Interviewer: The target is an archaeal Lrp/AsnC family transcriptional regulator: MAAIDEHDSVATAIVLISTKPGFEKSISETLSEMSEVVESMVLFGEYDAYCKIVMPDFTSLSSFILHKIRTIDGVISTTTLTAAASHQ

The starting antibody Fv, with heavy (H:) and light (L:) chains each numbered sequentially, is: VH: QVQLVQSGAEVKKPGASVKVSCKGSGYDFTLSFIHWVRQAPGQRLEWIGEILVIFRKAKYNQKFKGRVTLTVDISASTAYMELSSLRSEDTAVYYCARVRWGPSPNAPMDIWGQGTLVTVSS VL: DVVMTQSPLSLPVTPGEPASISCRSSQSVTYSLGYSYLNWYLQKPGQSPQLLIYGASNRDSGVPDRFSGSGSGTDFTLKISRVEAEDVGVYYCMQNYYRPYTFGQGTKVEIK

Predicted starting complex, target first:
């Protein structure tokens, strides 16, 4: 079968991002360079970008969002949706 | 104690490939990145790339694009760096180093392997 | 790529005297909340690099308190308050914010 996800002990979040106009692509490109970001894309609608992040625990997840995501030029705000559980 | 132990020195001809191993012990190998850095004789240290062990996800210095591959074998707690199409200027000591995967946003390369001399000569 | 420039490149010292090494980055490596992505390494003769300072000013475990780091933005300094014989080697600054991560040229510290 397909690869088994071995990350049941990790913290996973979906981060919805609001950006300054014209920063959507640069933010998405910056996110794609980070190994902790497993998925990202530009969105149309209420939010301008999205990423899925995996970290070893919730403290690390919060630190990553604060220091690595919110600091990207053009990010106005983030909304974090944390996963309740992951399955293997 | 936490350590990284690398494979032994290699002598290669131009055009060949080399695969250097880096075995970690004394810590949870999956809670780390392994970085690779080289040092040519008399030159500064040069970053080659990193791999996030748990996801086997690598990022590379663009200088090495297409010639370097980073992999891990989690069951063996071992990282590998393969460099292909070797040239004489690839002669260097190749190091692996650990970066902790955790809450510190600026975590450093805190544990280094002993280095592997790769000599490329005709 | 971010260019890291060290000064001096050669630093002969008398044991017991202080030493100071400057590192300048071509772009700021200090970001929001005051976090600096600047590290100092020592490579003793015949050895692999070893971490001394991370985040500009934090000593790694087991590093003697005679080593201290300071600076922010683009200008950083490593100081050794009293150089000992075991401190000889090449000192490198390194930034880990922008990929590719980059090192300075090195400063060779030796006993004169």
């Amino acid at each position: 079968m397909a690869a088994i996800d071995e990350h049941d002990s990790v913290a996973t979040a979906i981060v919805l991002i609001s950006t300054k106009p014209g920063f959507e692509k640069s933010i998405s490109e910056t996110l794609s360079e980070m190994s902790e970001v497993v998925e990202s894309m530009v969105l149309f609608g209420e939010y301008d970008a999205y990423c899925k992040i995996v970290m070893p625990d919730f403290t690390s997840l919060s630190s990553f969002i604060l220091h690595k995501i919110r600091t990207i030029d053009g990010v106005i705000s983030t909304t974090t949706l944390t996963a309740a559980a992951s399955h293997q | 104690q936490v350590q990284l132990v690398q494979s032994g020195a290699e002598v290669k001809k131009p055009g060949a490939s080399v695969k250097v191993s880096c075995k970690g012990s004394g810590y949870d190998f999956t809670l780390s990145f392994i970085h690779w850095v080289r040092q040519a004789p008399g030159q500064r240290l040069e970053w080659i790339g990193e791999i996030l062990v748990i996801f086997r996800k690598a990022k590379y210095n663009q200088k090495f694009k297409g010639r370097v591959t980073l992999t891990v074998d989690i069951s063996a707690s071992t990282a590998y760096m393969e460099l292909s199409s070797l040239r004489s200027e690839d002669t260097a000591v190749y190091y692996c180093a650990r970066v902790r995967w955790g809450p510190s946003p600026n975590a450093p390369m805190d544990i280094w392997g002993q280095g592997t001399l790769v000599t490329v000569s005709s | 790529d971010v260019v890291m420039t060290q000064s001096p490149l050669s630093l002969p010292v008398t044991p017991g005297e202080p030493a100071s090494i400057s590192c300048r980055s071509s772009q700021s490596v200090t970001y929001s909340l005051g976090y600096s992505y600047l590290n100092w390494y020592l490579q003793k003769p015949g050895q692999s690099p070893q971490l001394l300072i991370y985040g500009a000013s934090n000593r790694d475990s087991g590093v003697p308190d005679r080593f201290s780091g300071s600076g922010s933005g683009t200008d950083f300094t490593l100081k050794i308050s009293r150089v000992e014989a075991e401190d000889v080697g090449v000192y490198y600054c390194m930034q880990n914010y922008y990929r590719p991560y980059t090192f300075g040229q090195g400063t060779k510290v030796e006993i004169k």

Designer: All structures and effects here come from comparing computed predictions, and none is measured.

Interviewer: What happens with H:F55S and H:P103R together?

Designer: H:Phe55 in CDR-H2 rests on target Val54, while H:Pro103 in CDR-H3 lies against target Thr59 and Ser60 and hydrogen-bonds through its backbone to Ser63. The variant is predicted to bind far worse, and it has no reliable pose. Lost hydrophobic contact or a looser loop could be responsible.

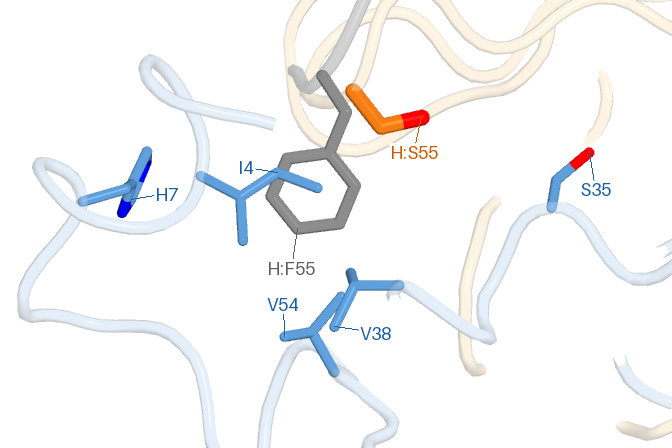
H:F55S, with the old side chain in gray, the new in orange, and target residues including Val38 and Val54 in blue. These views use one predicted model apiece and draw its polar contacts as dashes; the text follows the consensus of the predictions, so the two can differ.

Interviewer: And H:P105D with L:Y35S?

Designer: H:Pro105 in CDR-H3 and L:Tyr35 in CDR-L1 both lean on His67 in a target helix, and the proline's backbone bonds to target Lys68. By the model, binding is much less likely. No dependable complex emerges, perhaps because small polar side chains cover His67 poorly.

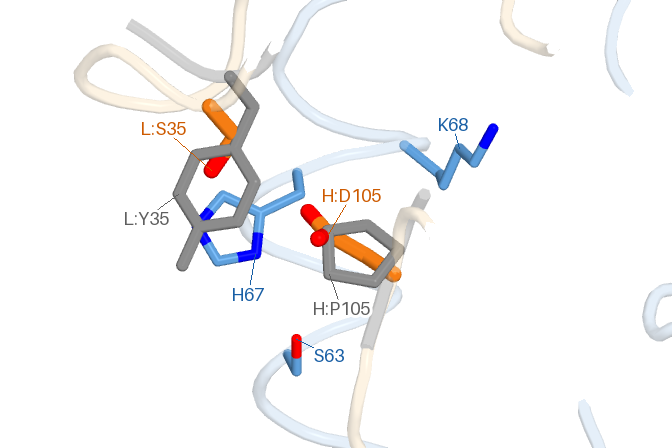
H:P105D and L:Y35S beside target Ser63, His67 and Lys68.

Interviewer: What about H:K57R with L:R99K?

Designer: H:Lys57 in CDR-H2 touches target Ser35 and bonds to the Val37 backbone, while L:Arg99 in CDR-L3 only grazes target Glu33. The pair is predicted to strengthen binding, and both replacements enter the parent sequence. H:Arg57 bonds to the backbone of target Ser35 and Val37 and reaches Val38. L:Lys99 settles against target Glu33 and bonds to its backbone. Both seem well placed to donate hydrogen bonds, though this variant cannot apportion the credit.

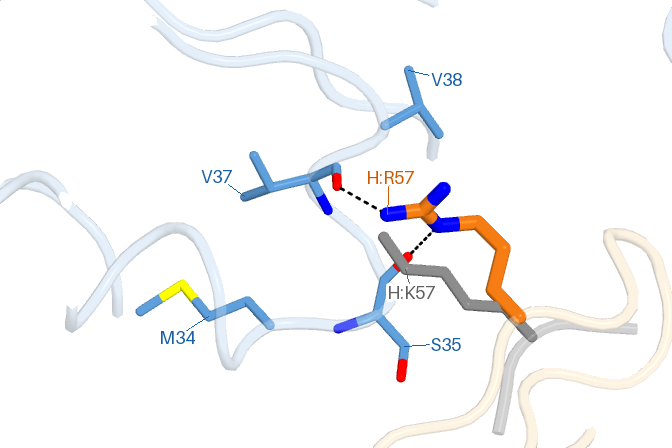
H:K57R near target Ser35, Val37 and Val38.

Interviewer: How does L:Y37E fare?

Designer: L:Tyr37 in CDR-L1 lies against target Lys68. Predicted binding is about the same, so the parent sequence stays. The glutamate finds no lasting partner and several nearby contacts lapse, but H:Asn106 now bonds to target Lys68 and L:Tyr31 meets His67, which may compensate.

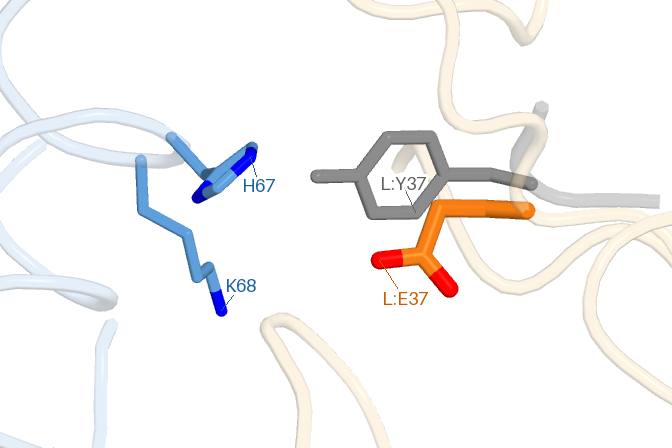
L:Y37E beside target His67 and Lys68.

Interviewer: What does H:R57G do?

Designer: It removes the arginine that contacts target Ser35, Val37 and Val38. The model finds binding about as likely as before, and the arginine is retained. Glycine merely brushes Ser35, so the arginine's bonds appear dispensable when the rest of the interface is intact.

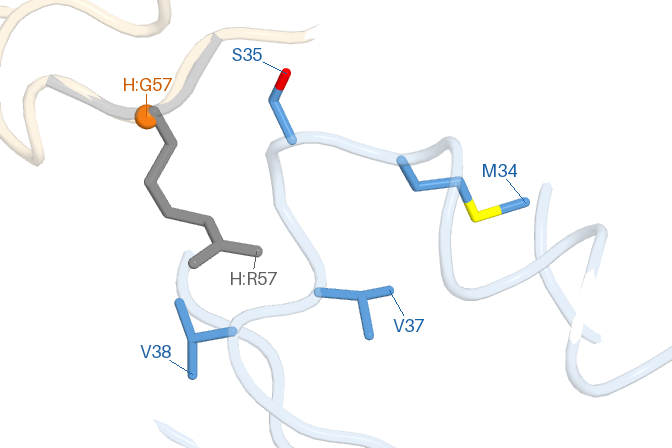
H:R57G near target Ser35, Val37 and Val38.

Interviewer: And H:E50L together with H:R57H?

Designer: H:Glu50 in CDR-H2 hydrogen-bonds to target Ser35, in the same loop whose backbone H:Arg57 holds. This variant is predicted to bind far worse. Its placement is uncertain, but leucine's side chain cannot form that hydrogen bond. Since position 57 tolerates glycine, I suspect the lost glutamate, although a poorly fitting histidine remains possible.

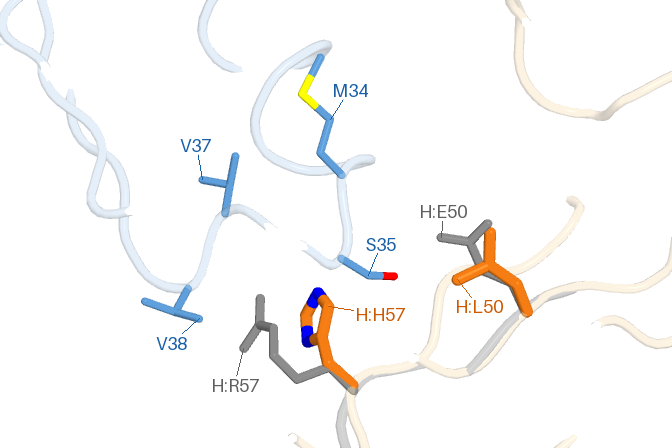
H:R57H and H:E50L, laid onto the earlier design's pose, near target Ser35 and Val37.

Interviewer: What comes of H:L52N with H:G102Q?

Designer: H:Leu52 in CDR-H2 sits against target Ser35, and H:Gly102 in CDR-H3 skims target Met55, Pro56 and Ser60. The replacements are predicted to weaken binding greatly, leaving no convincing pose. Glutamine may crowd a space suited to glycine, or asparagine may fit less snugly than leucine.

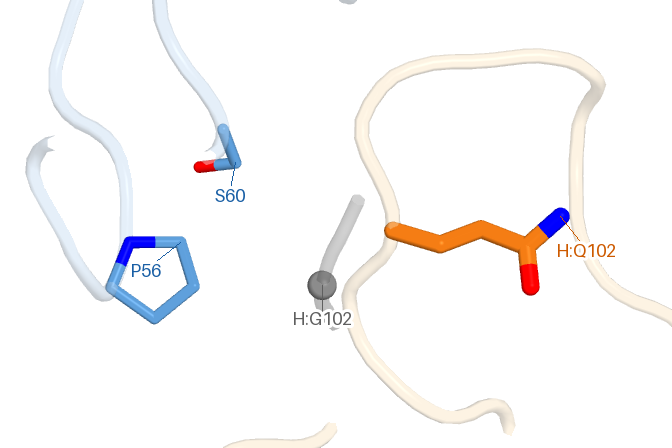
H:G102Q beside target Pro56 and Ser60.

Interviewer: How about H:E50Q with L:K99Q?

Designer: H:Glu50 bonds to target Ser35, and L:Lys99 to the backbone of target Glu33. The variant is much less likely to bind, by the model, which cannot place it with confidence. Glutamine can still hydrogen-bond, so charge or exact geometry may matter at one or both positions.

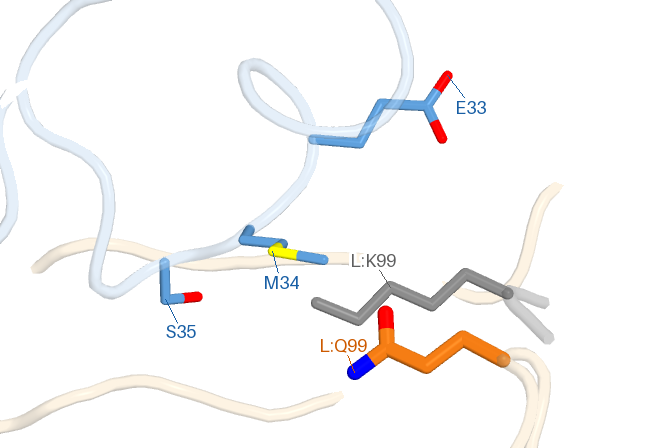
L:K99Q near target Glu33, Met34 and Ser35.

Interviewer: What happens with H:F33R?

Designer: H:Phe33 in CDR-H1 covers target Ser35 and Glu36. The replacement is predicted to weaken binding. Arginine forms a salt bridge with Glu36, which also gains contacts with H:Leu52 and H:Trp101, but the bond from H:Glu50 to target Ser35 disappears. The charge pair apparently fails to repay the loss of the ring and the disturbance around it.

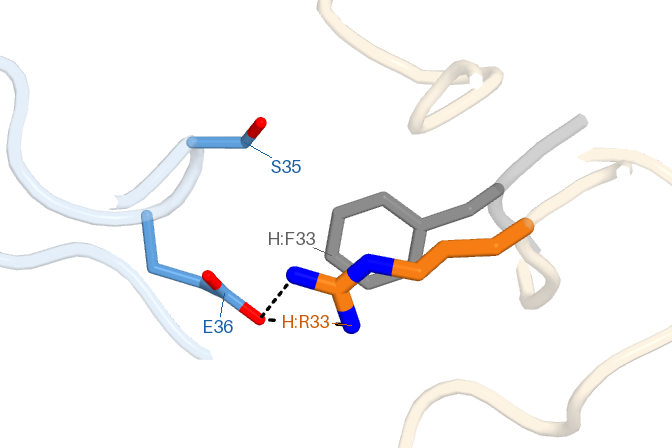
H:F33R beside target Ser35 and Glu36.

Interviewer: And L:K99Q by itself?

Designer: L:Lys99 lies along target Glu33 and bonds to its backbone. This variant is predicted to bind worse. Glutamine keeps no stable contact and several heavy-chain contacts shift, suggesting that lysine's reach or charge helps secure this loop. The loss is milder than with H:E50Q included, which implies that H:Glu50 matters too.

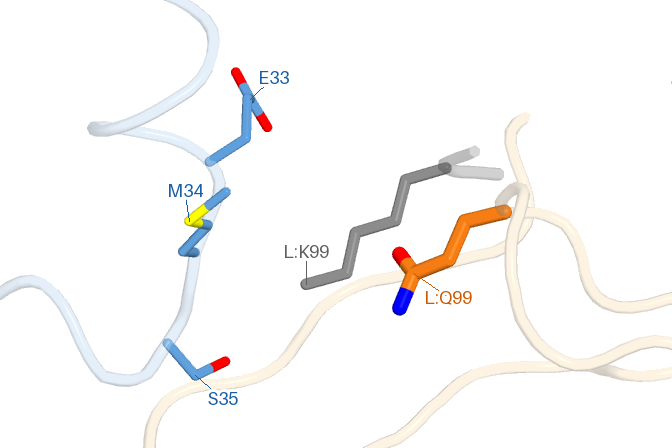
L:K99Q alongside target Glu33, Met34 and Ser35.

Interviewer: What does H:P103Q do?

Designer: H:Pro103 touches target Ser60 and makes a backbone bond to Ser63. Predicted binding hardly changes, and the parent sequence keeps proline. Glutamine has no persistent contact, but H:Pro105 now rests on target Lys68, so the loop may be able to redistribute its hold.

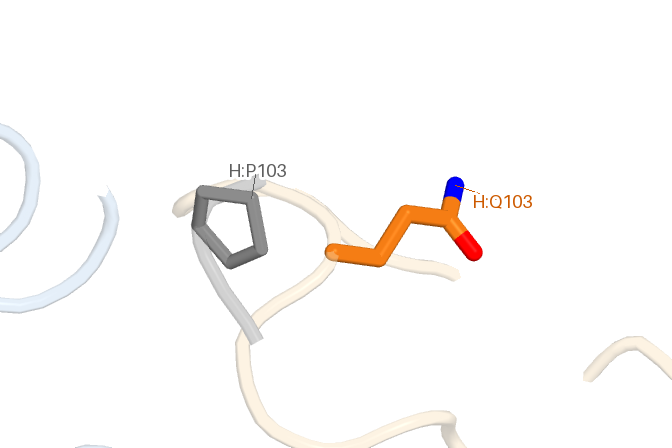
H:P103Q, with the old binder laid onto the new pose and no target residue close enough to draw.

Interviewer: What about H:R57Y with L:K99L?

Designer: Both old residues bond to target backbone, H:Arg57 at Ser35 and Val37, and L:Lys99 at Glu33. By the model, binding becomes far less likely, with no trustworthy pose. Leucine lacks lysine's hydrogen-bonding tip, and a tyrosine ring may be awkward at position 57, but their effects are not separated.

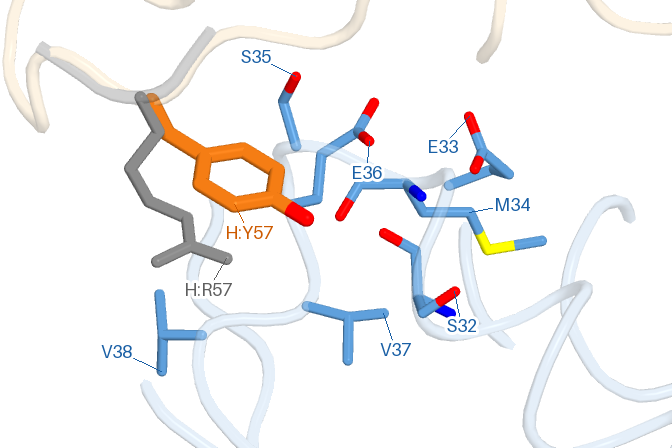
H:R57Y, laid onto the earlier design's pose, beside target Ser32 through Val38.

Interviewer: How does L:Y97K fare?

Designer: L:Tyr97 in CDR-L3 hydrogen-bonds to target Thr71. The variant is predicted to bind about equally well and is not carried forward. Lysine finds no regular partner, while L:Tyr31 takes over from L:Leu33 against target His67. The bond to Thr71 seems to contribute little.

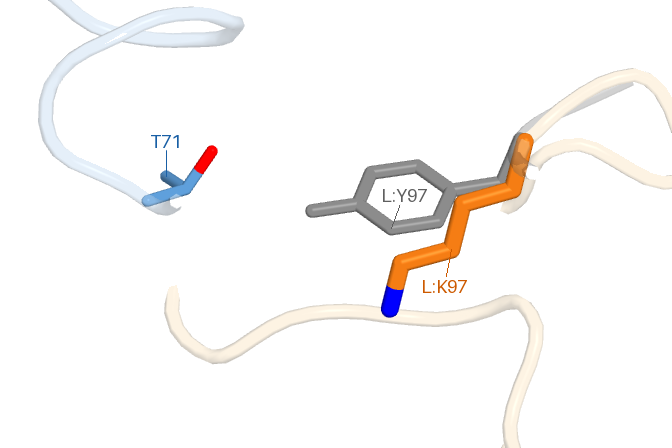
L:Y97K near target Thr71.

Interviewer: And H:I54N with H:W101F?

Designer: H:Ile54 in CDR-H2 touches target His7, while H:Trp101 in CDR-H3 spans the target's hydrophobic patch of Val10, Val54, Met55 and Pro56. The pair is predicted to weaken binding. Phenylalanine keeps the patch except for Val10, which the asparagine scarcely reaches. Reduced coverage is a plausible cause, through either replacement or both.

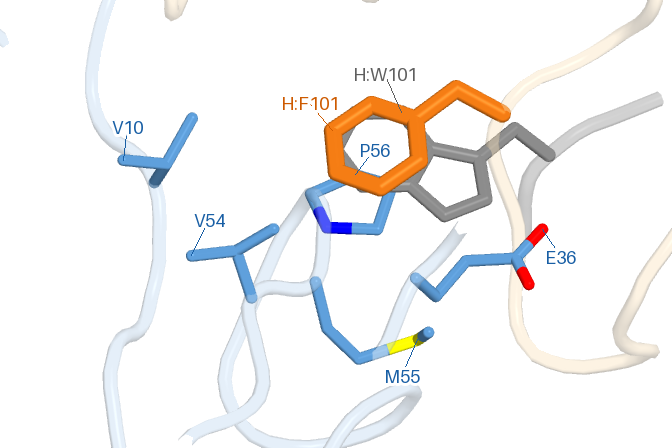
H:W101F near target Val10, Val54, Met55 and Pro56.

Interviewer: What comes of L:Y31D?

Designer: L:Tyr31 in CDR-L1 has no consistent target contact in the parent sequence. The variant is more likely to bind, by the model, so the replacement is kept. Aspartate lightly touches target His67 and Thr71, and L:Tyr97 loses its bond to Thr71. A small acidic group may suit the neighborhood of target His67 and Lys68, but these faint contacts do not explain the gain.

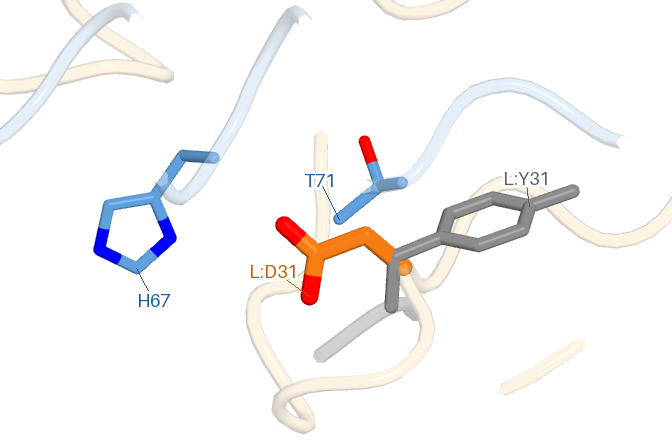
L:Y31D beside target His67 and Thr71.

Interviewer: What happens with H:I54K?

Designer: In the current parent sequence, H:Ile54 only brushes target Val10. The replacement is predicted to strengthen binding and is carried forward. Lysine lies properly against Val10, and L:Asp31 settles onto target Thr71. Lysine's long hydrocarbon stem probably reaches a surface that the shorter, branched isoleucine mostly misses.

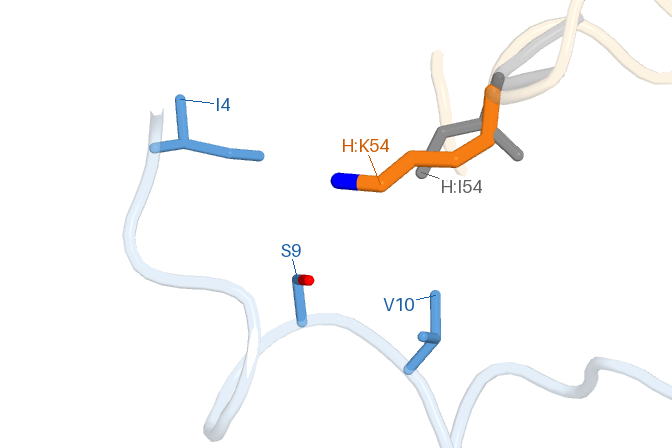
H:I54K near target Ile4, Ser9 and Val10.

Interviewer: And H:F33G?

Designer: H:Phe33 now rests on target Glu36. This variant is predicted to bind far worse. Glycine holds nothing, and the bonds from H:Glu50 to target Ser35 and from H:Pro105 to target Lys68 vanish. Arginine here also costs the Ser35 bond, so the ring may support that interaction as well as supplying its own contact.

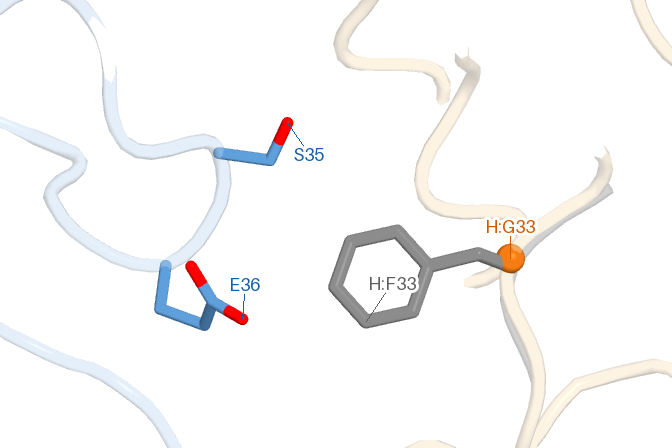
H:F33G beside target Ser35 and Glu36.

Interviewer: What about H:F55L with L:Y35L?

Designer: H:Phe55 contacts target Val10 and Val54, and L:Tyr35 leans on target His67. The variant is predicted to bind better and becomes the parent sequence. The leucines keep Val54 and His67, respectively. L:Asp31 gains a hydrogen bond to target His67, H:Leu52 meets Glu36 and L:Lys99 presses on Glu33, although H:Pro105 loses its backbone bond to Lys68. Smaller hydrophobic side chains may let their neighbors seat more closely, but neither replacement is tested alone.

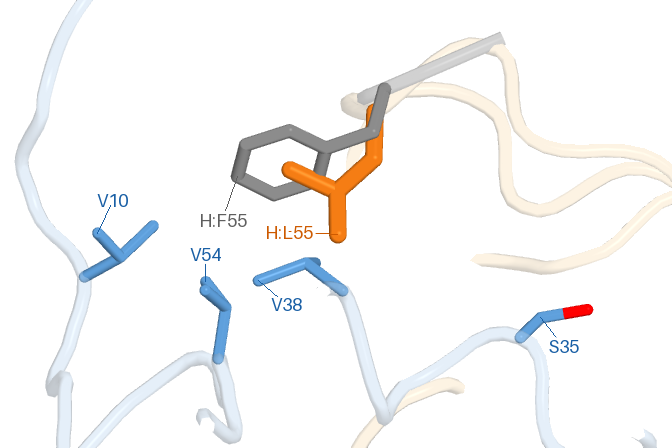
H:F55L near target Val10, Val38 and Val54.

Interviewer: Which variant ranks best overall?

Designer: The one carrying H:I54K, H:F55L, H:K57R, L:Y31D, L:Y35L and L:R99K. It has a confidently modelled interface and is predicted to bind far better than the start: VH: QVQLVQSGAEVKKPGASVKVSCKGSGYDFTLSFIHWVRQAPGQRLEWIGEILVKLRRAKYNQKFKGRVTLTVDISASTAYMELSSLRSEDTAVYYCARVRWGPSPNAPMDIWGQGTLVTVSS VL: DVVMTQSPLSLPVTPGEPASISCRSSQSVTDSLGLSYLNWYLQKPGQSPQLLIYGASNRDSGVPDRFSGSGSGTDFTLKISRVEAEDVGVYYCMQNYYKPYTFGQGTKVEIK

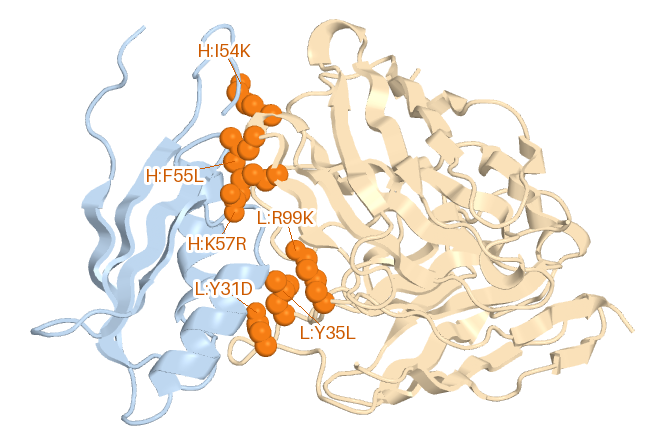
The whole final complex, with the target in pale blue, the binder in pale orange, and side chains that differ from the start as orange spheres.

Interviewer: So what does this target want from a binder?

Designer: Along target Ser32 to Val38, the predictions favor hydrogen bonds backed by nonpolar contact. That means H:Glu50 for Ser35 and L:Lys99 for the Glu33 backbone, with the ring of H:Phe33 on Glu36 and H:Leu52 alongside. H:Arg57 and H:Lys59 add bonds to the target backbone, though position 57 can do without a side chain.

On the target's hydrophobic patch, they favor the broad ring of H:Trp101 over Val54, Met55 and Pro56, a hydrophobic residue such as H:Leu55 on Val54, and the long H:Lys54, which reaches Val10 and bonds to the His7 backbone. Around target His67, they favor compact nonpolar residues, namely H:Pro105, L:Leu33 and L:Leu35, with L:Asp31 as a polar partner. H:Pro103, L:Tyr37 and L:Tyr97 each tolerate a polar replacement.

The predictions argue against giving up H:Phe33, even for a salt bridge, and against neutralizing H:Glu50 or L:Lys99. More tentatively, since the evidence comes from paired replacements, they disfavor enlarging H:Gly102, shrinking H:Trp101, or putting small polar residues in place of H:Leu52, H:Leu55, H:Pro105 or L:Leu35.